Mutating an antibody Fv against a nucleotidyl transferase domain protein

The target is a polymerase nucleotidyl transferase domain-containing protein from unclassified Bacteroidota.

Target sequence: MSKLSLPNLPHAQLTSFCDRRGILELAIFGSAVRGELRPDSDLDVLVSFEPDRSVSLLDLAEMELEMEEICGREVEIVTHRAVEASENTIRRKEILESAQPIIQRSAREC

Starting Fv, numbered sequentially along each chain: VH: QVQLQESGPGLVKPSETLSLTCAVSGYSESRTETVGWIRQPPGKGLEWIGSIANTGMTDYNPSLKSRVTISVDTSKNQFSLKLSSVTAADTAVYYCAGGPLKSLSDLNWGQGTLVTVSS VL: QSVLTQPPSVSAAPGQKVTISCSGSSSNIGSNRVSWYQQLPGTAPKKLIYDNSKRASGIPDRFSGSKSGTSATLGITGLQTGDEADYYCGTADSKGYLVFGGGTKLEIK

All structures and outcomes described here are computational predictions about the binding interface, not measurements.

Q: Is binding lost with heavy-chain K102→Q and light-chain S94→F?

A: Yes, predicted binding declines, and the starting Fv remains the parent sequence. Heavy-chain K102, in CDR-H3, forms salt bridges with target E64 and E68, while light-chain S94 only grazes target L58. The variant cannot be placed reliably, but neutral glutamine cannot form those bridges, which may explain the decline.

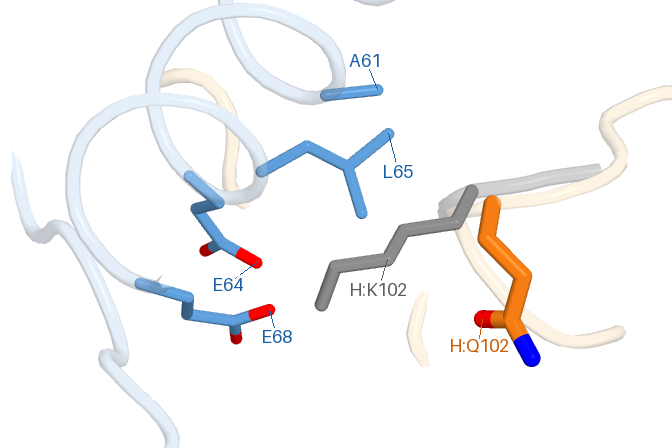
Heavy-chain K102→Q overlaid on the parent pose, with the old side chain gray, the new one orange, and target A61, E64, L65 and E68 blue. The close-ups each come from a single predicted structure, whose polar contacts are dashed; the text goes by what most predictions agree on, which may be fewer bonds.

Q: Rate heavy-chain T34→I with M57→S as positive, negative, or null for affinity.

A: Positive, by prediction, and both mutations enter the parent sequence. In CDR-H1, T34 has no stable contact, whereas isoleucine rests against target L57. In CDR-H2, M57 lies against target V55, S56 and L57, whereas serine only brushes the surface. The gain could come from the new hydrophobic contact, the reduced bulk, or both.

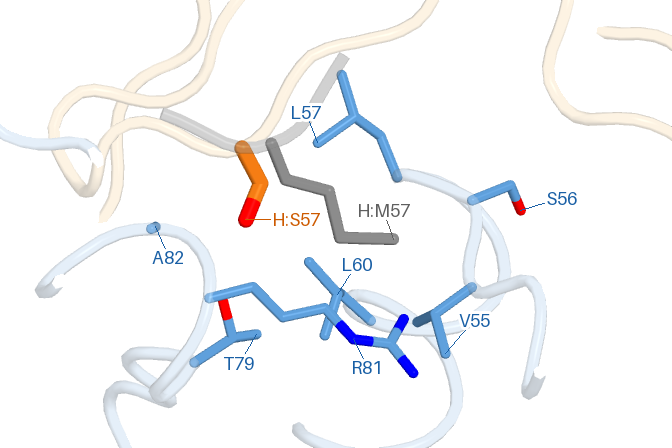
Heavy-chain M57→S with target V55, S56, L57, L60, T79 and A82.

Q: Is there any binding benefit from heavy-chain D59→S and light-chain K95→R?

A: None. The pair is a large predicted liability and is dropped. Heavy-chain D59, in CDR-H2, fits against target S56 and L57 and hydrogen-bonds to the L57 backbone. Light-chain K95 just reaches target S56. The variant's pose is uncertain, but serine may be too short to keep the backbone bond.

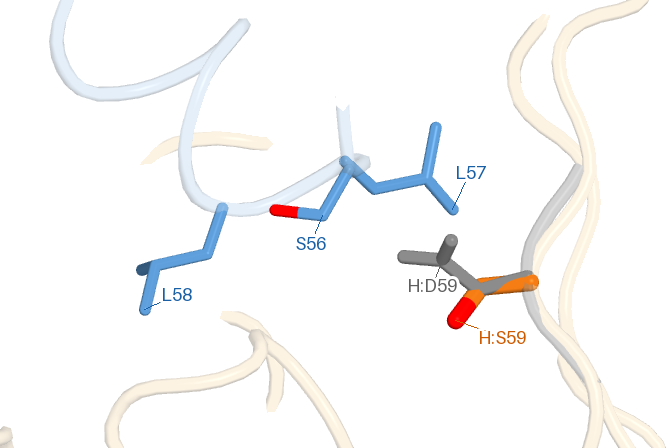
Heavy-chain D59→S overlaid on the parent pose, with target S56, L57 and L58.

Q: Evaluate heavy-chain T32→N with light-chain Y97→N: better binder, worse binder, or equivalent?

A: A better binder in the model, so both are kept. Heavy-chain T32 has no consistent partner, but asparagine hydrogen-bonds to target E64 and the I77 backbone, while its own backbone bonds to target E76. Heavy-chain K102 also gains a salt bridge with target E76, though heavy-chain I34 loosens from target L57. The amide, both donor and acceptor, plausibly suits this polar patch. Light-chain position 97 makes no lasting contact either way, but could contribute indirectly.

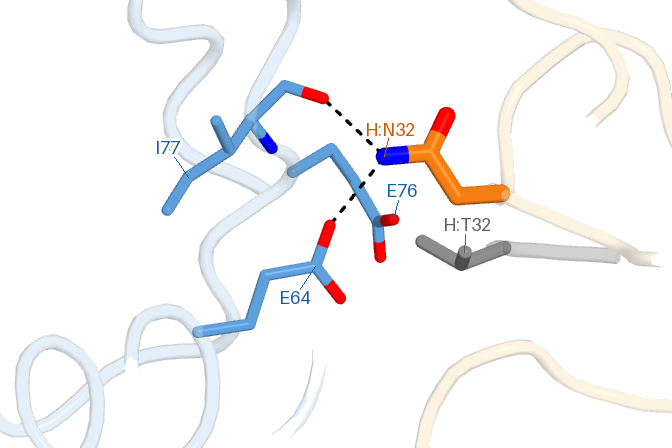
Heavy-chain T32→N with target E64, E76 and I77.

Q: Does heavy-chain E29→S with light-chain R33→H favour or disfavour binding to the target?

A: It favours predicted binding, and both mutations carry forward. Light-chain R33 only skims target L65, and neither heavy-chain E29 nor the new residues engage the target steadily. Elsewhere, heavy-chain T55 meets target E76 and heavy-chain S57 bonds to target T79, while heavy-chain N32 and K102 lose some polar contacts. These exchanges do not clearly explain the gain, though removing a negative charge may help against an acidic surface.

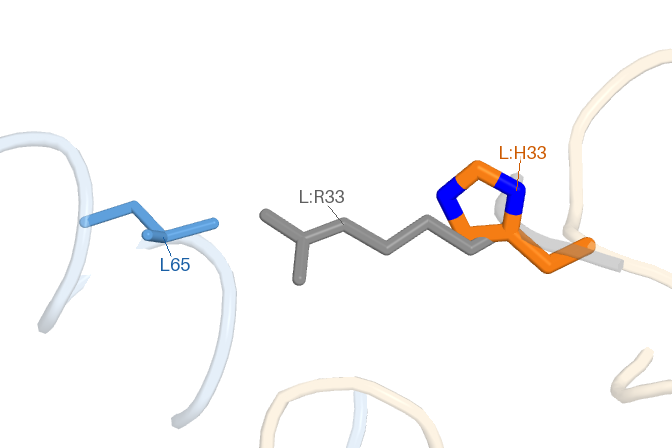
Light-chain R33→H with target L65.

Q: Is binding lost with heavy-chain R31→S, N32→Y and S57→T?

A: Yes, modelled binding declines sharply, and the parent sequence stands. Serine loses R31's faint contact with target D42 and E76, and tyrosine loses N32's hydrogen bond to target E64. Threonine trades S57's bond to target T79 for packing against target L57 and L60. Lost polar contacts are a likely cause, but no single mutation can be blamed.

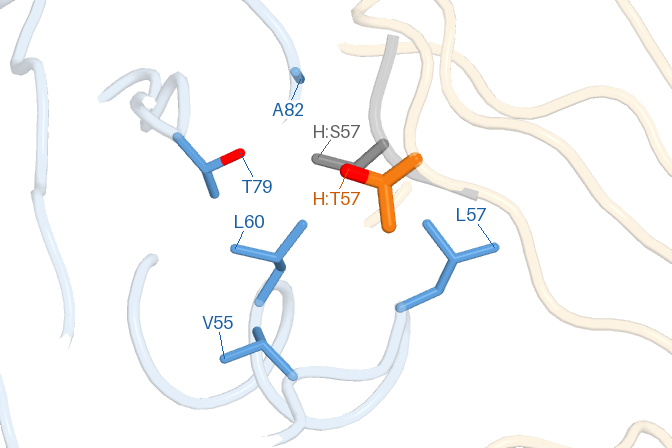
Heavy-chain S57→T with target L57, L60 and T79.

Q: Rate heavy-chain S30→N with G99→F as positive, negative, or null for affinity.

A: Strongly negative, by prediction, so neither is kept. Position 30, in CDR-H1, grazes target D42 with either side chain, and position 99, in CDR-H3, has no stable contact before or after. The contacts leave the loss unexplained, although replacing glycine with a large ring could distort the loop.

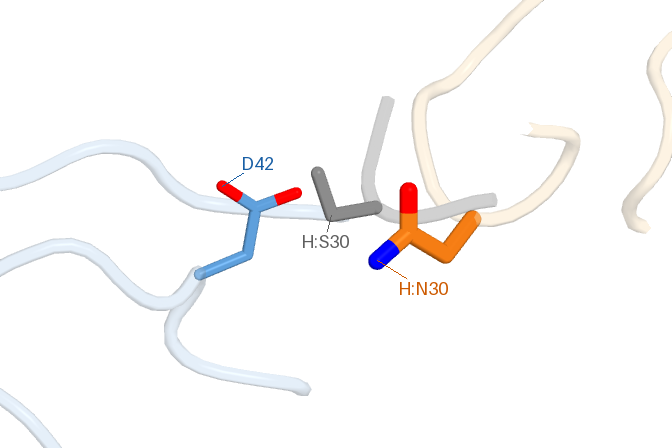
Heavy-chain S30→N with target D42.

Q: Is there any binding benefit from heavy-chain N32→R and I34→A?

A: None. The pair is a predicted liability and is set aside. Arginine turns the hydrogen bond with target E64 into a salt bridge and bonds to the target V75 backbone. However, heavy-chain K102 loses its bridges to target E64 and E68, suggesting that the two positive side chains compete for one acidic patch. Heavy-chain position 34 touches target L57 only lightly either way.

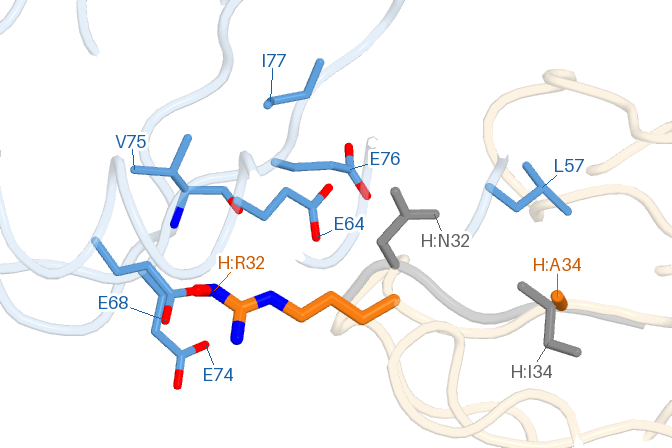
Heavy-chain N32→R and I34→A with target L57, E64, E68 and V75.

Q: Evaluate heavy-chain I34→L with S51→I: better binder, worse binder, or equivalent?

A: A far worse binder in the model, leaving the parent sequence unchanged. Both positions go from brushing target L57 to pressing against it, and the new isoleucine also reaches target L58. The pose shifts, creating some contacts but separating heavy-chain T55 from target E76 and V78, and breaking the bond from heavy-chain S57 to target T79. Extra bulk here may push the Fv out of its better fit.

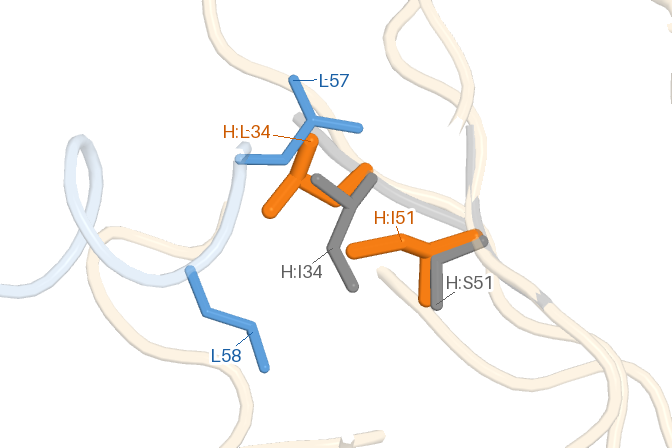
Heavy-chain S51→I and I34→L with target L57 and L58, the parent overlaid on the variant's pose.

Q: Do heavy-chain S30→N and G99→F, joined by light-chain N32→V, favour or disfavour binding?

A: They strongly disfavour predicted binding, and the variant is discarded. Heavy-chain position 30 loses its slight contact with target D42, light-chain position 32 loses its own with target L58, and the phenylalanine again finds no partner. The heavy-chain pair already fares badly alone, so this says little about the valine.

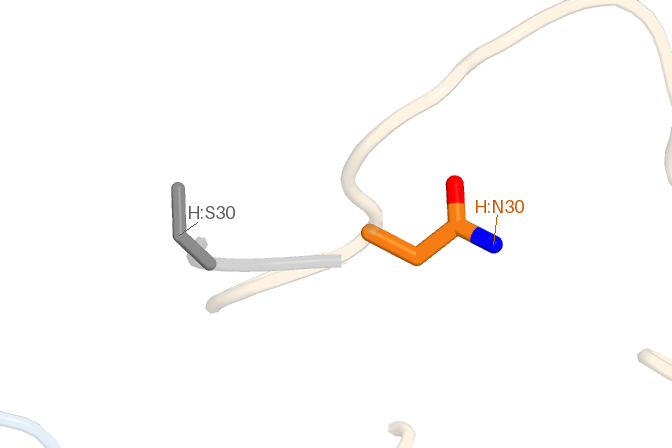
Heavy-chain S30→N, the parent overlaid on the variant's pose, with no target residue near enough to draw.

Q: Is binding lost with heavy-chain E33→Y plus light-chain S31→K and N32→V?

A: No, predicted binding improves, and all three join the parent sequence. In CDR-L1, S31 has no steady contact and N32 scarcely reaches target L58. Lysine and valine both pack against that leucine, and the lysine forms a salt bridge with target E62. Its hydrocarbon stem and charged tip seem well matched to this site. Heavy-chain position 33 has no stable contact in parent or variant, but its glutamate lies near target E64 in the starting Fv, so removing the charge may also help.

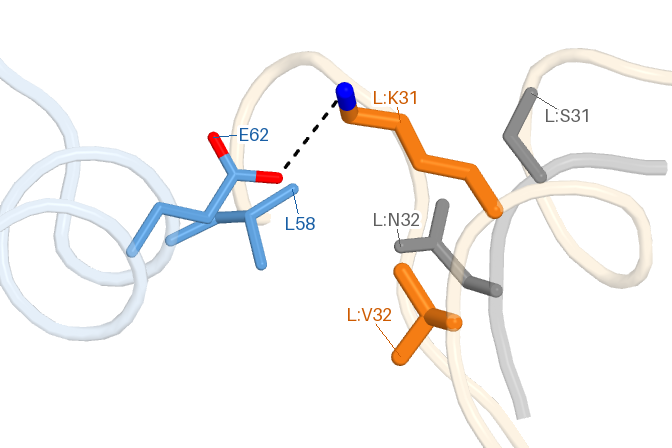
Light-chain S31→K and N32→V with target L58 and E62.

Q: Rate heavy-chain D59→L with light-chain S94→F as positive, negative, or null for affinity.

A: Strongly negative, as computed, and both are dropped. No dependable pose emerges. Leucine's side chain cannot reproduce the aspartate's hydrogen bond to the target L57 backbone, a plausible cost. Light-chain S94, in CDR-L3, only skims target S56 and L58, but both variants with phenylalanine there fare poorly, so it may share the blame.

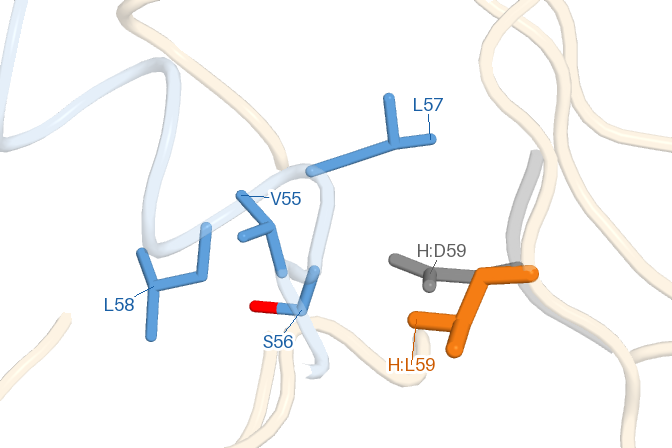
Heavy-chain D59→L overlaid on the parent pose, with target V55, S56, L57 and L58.

Q: Is there any binding benefit from heavy-chain S51→K and D59→T?

A: None. They are a large predicted liability, and the parent sequence stays. The new contacts cannot be assigned with confidence. Lysine puts a long, charged side chain where serine just meets hydrophobic target L57, and threonine may miss the aspartate's bond to that residue's backbone. Either could account for the loss.

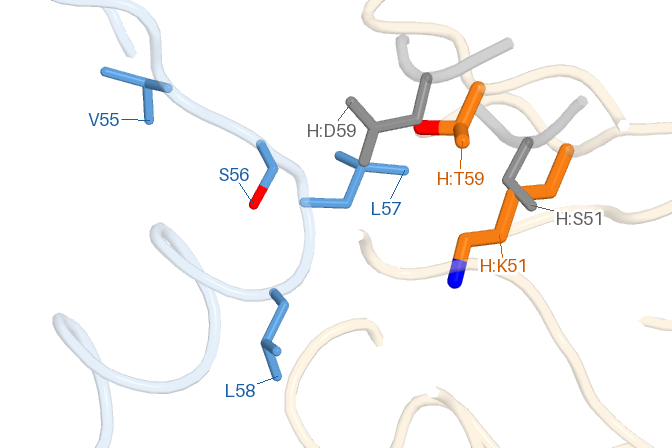
Heavy-chain D59→T and S51→K with target V55, S56, L57 and L58.

Q: Evaluate heavy-chain S51→N with L101→F: better binder, worse binder, or equivalent?

A: A worse binder, by prediction, so neither is adopted. In CDR-H3, L101 sits against target L57 and A61, and phenylalanine extends that contact to target L60 and E64. Heavy-chain position 51 still only grazes target L57, while light-chain K31 loses its packing with target L58. Wider contact in one loop may come at the expense of another.

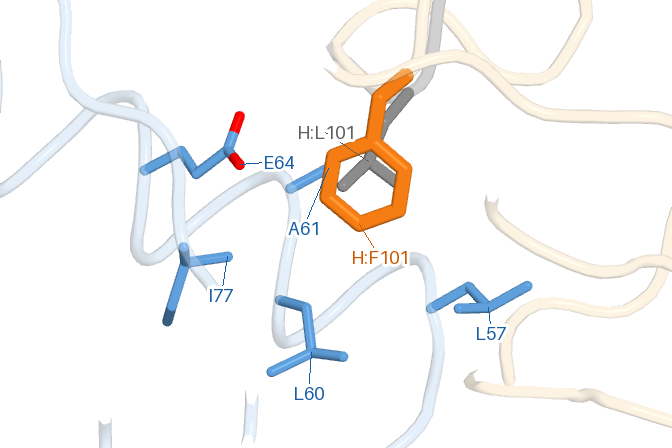
Heavy-chain L101→F with target L57, L60, A61, E64 and I77.

Q: Does heavy-chain I52→F with light-chain D93→I favour or disfavour binding?

A: It strongly disfavours modelled binding and is not carried forward. Heavy-chain position 52 loses a faint contact with target L57, and light-chain position 93 stays at the edge of target L58. Packing also disappears between heavy-chain T55 and target V78, and between light-chain K31 and target L58. The replaced residues may therefore support the shape of the contacting loops.

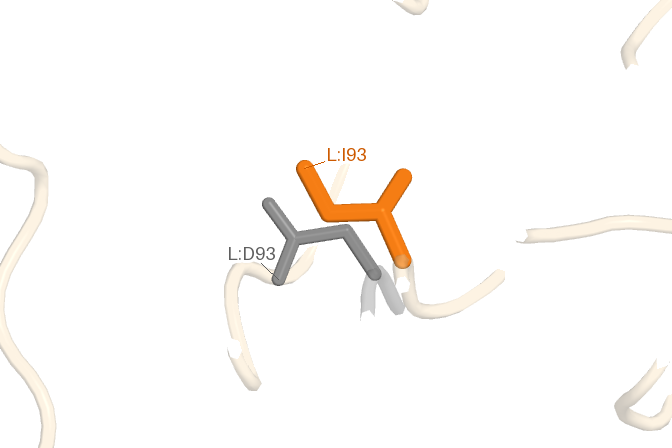
Light-chain D93→I, with no target residue near enough to draw.

Q: Is binding lost with heavy-chain S57→V and light-chain G96→S?

A: No, predicted binding is about the same, and the parent sequence is retained. Both original residues touch the target only lightly. Valine packs against target S56, L57 and L60, and the new serine bonds to the target L58 backbone. However, heavy-chain R31 loses a salt bridge with target E76, and light-chain K31 and V32 loosen from target L58. The gains and losses appear to cancel.

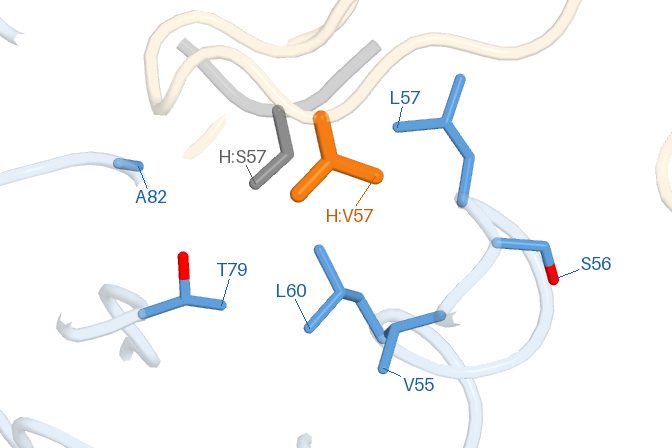
Heavy-chain S57→V with target S56, L57, L60 and T79.

The best design overall carries heavy-chain E29→S, T32→N, E33→Y, T34→I and M57→S, with light-chain S31→K, N32→V, R33→H and Y97→N. It is predicted to bind far better than the starting Fv, and its interface is modelled with confidence.

Final sequence: VH: QVQLQESGPGLVKPSETLSLTCAVSGYSSSRNYIVGWIRQPPGKGLEWIGSIANTGSTDYNPSLKSRVTISVDTSKNQFSLKLSSVTAADTAVYYCAGGPLKSLSDLNWGQGTLVTVSS VL: QSVLTQPPSVSAAPGQKVTISCSGSSSNIGKVHVSWYQQLPGTAPKKLIYDNSKRASGIPDRFSGSKSGTSATLGITGLQTGDEADYYCGTADSKGNLVFGGGTKLEIK

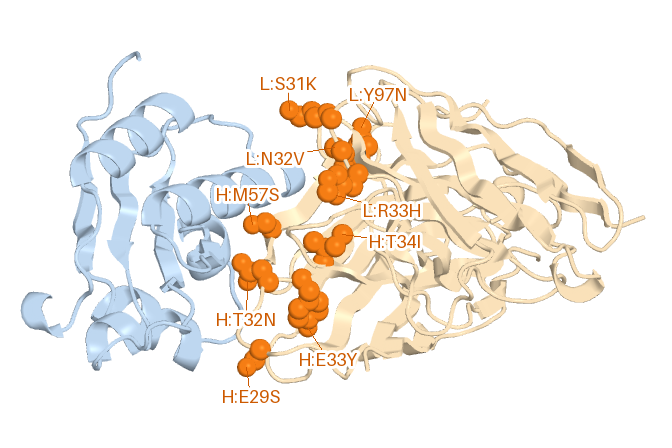
The final complex, with the target pale blue, the binder pale orange, and side chains that differ from the start as orange spheres.

Against this target, the predictions favour positive and polar side chains facing the acidic residues. Heavy-chain K102 bridges target E64, E68, E74 and E76, heavy-chain R31 bridges target D42, E74 and E76, and light-chain K31 pairs with target E62. Heavy-chain position 32 appears best served by a neutral hydrogen-bonding residue such as asparagine.

Around target L57, L58 and A61, they favour moderately sized aliphatic residues: heavy-chain L101 and L104 and light-chain V32. They also favour keeping heavy-chain D59, which bonds to the target L57 backbone. Two heavy-chain threonines complete the interface, T55 against target V78 and framework T74 bonded to target N88.

The predictions argue against replacing heavy-chain D59, neutralising K102, placing arginine or tyrosine at heavy-chain position 32, or enlarging heavy-chain S51, I52, G99 or L101 or light-chain S94. Each of these changes comes with other mutations, so the individual cautions are inferences. Judge any new contact together with the contacts it displaces.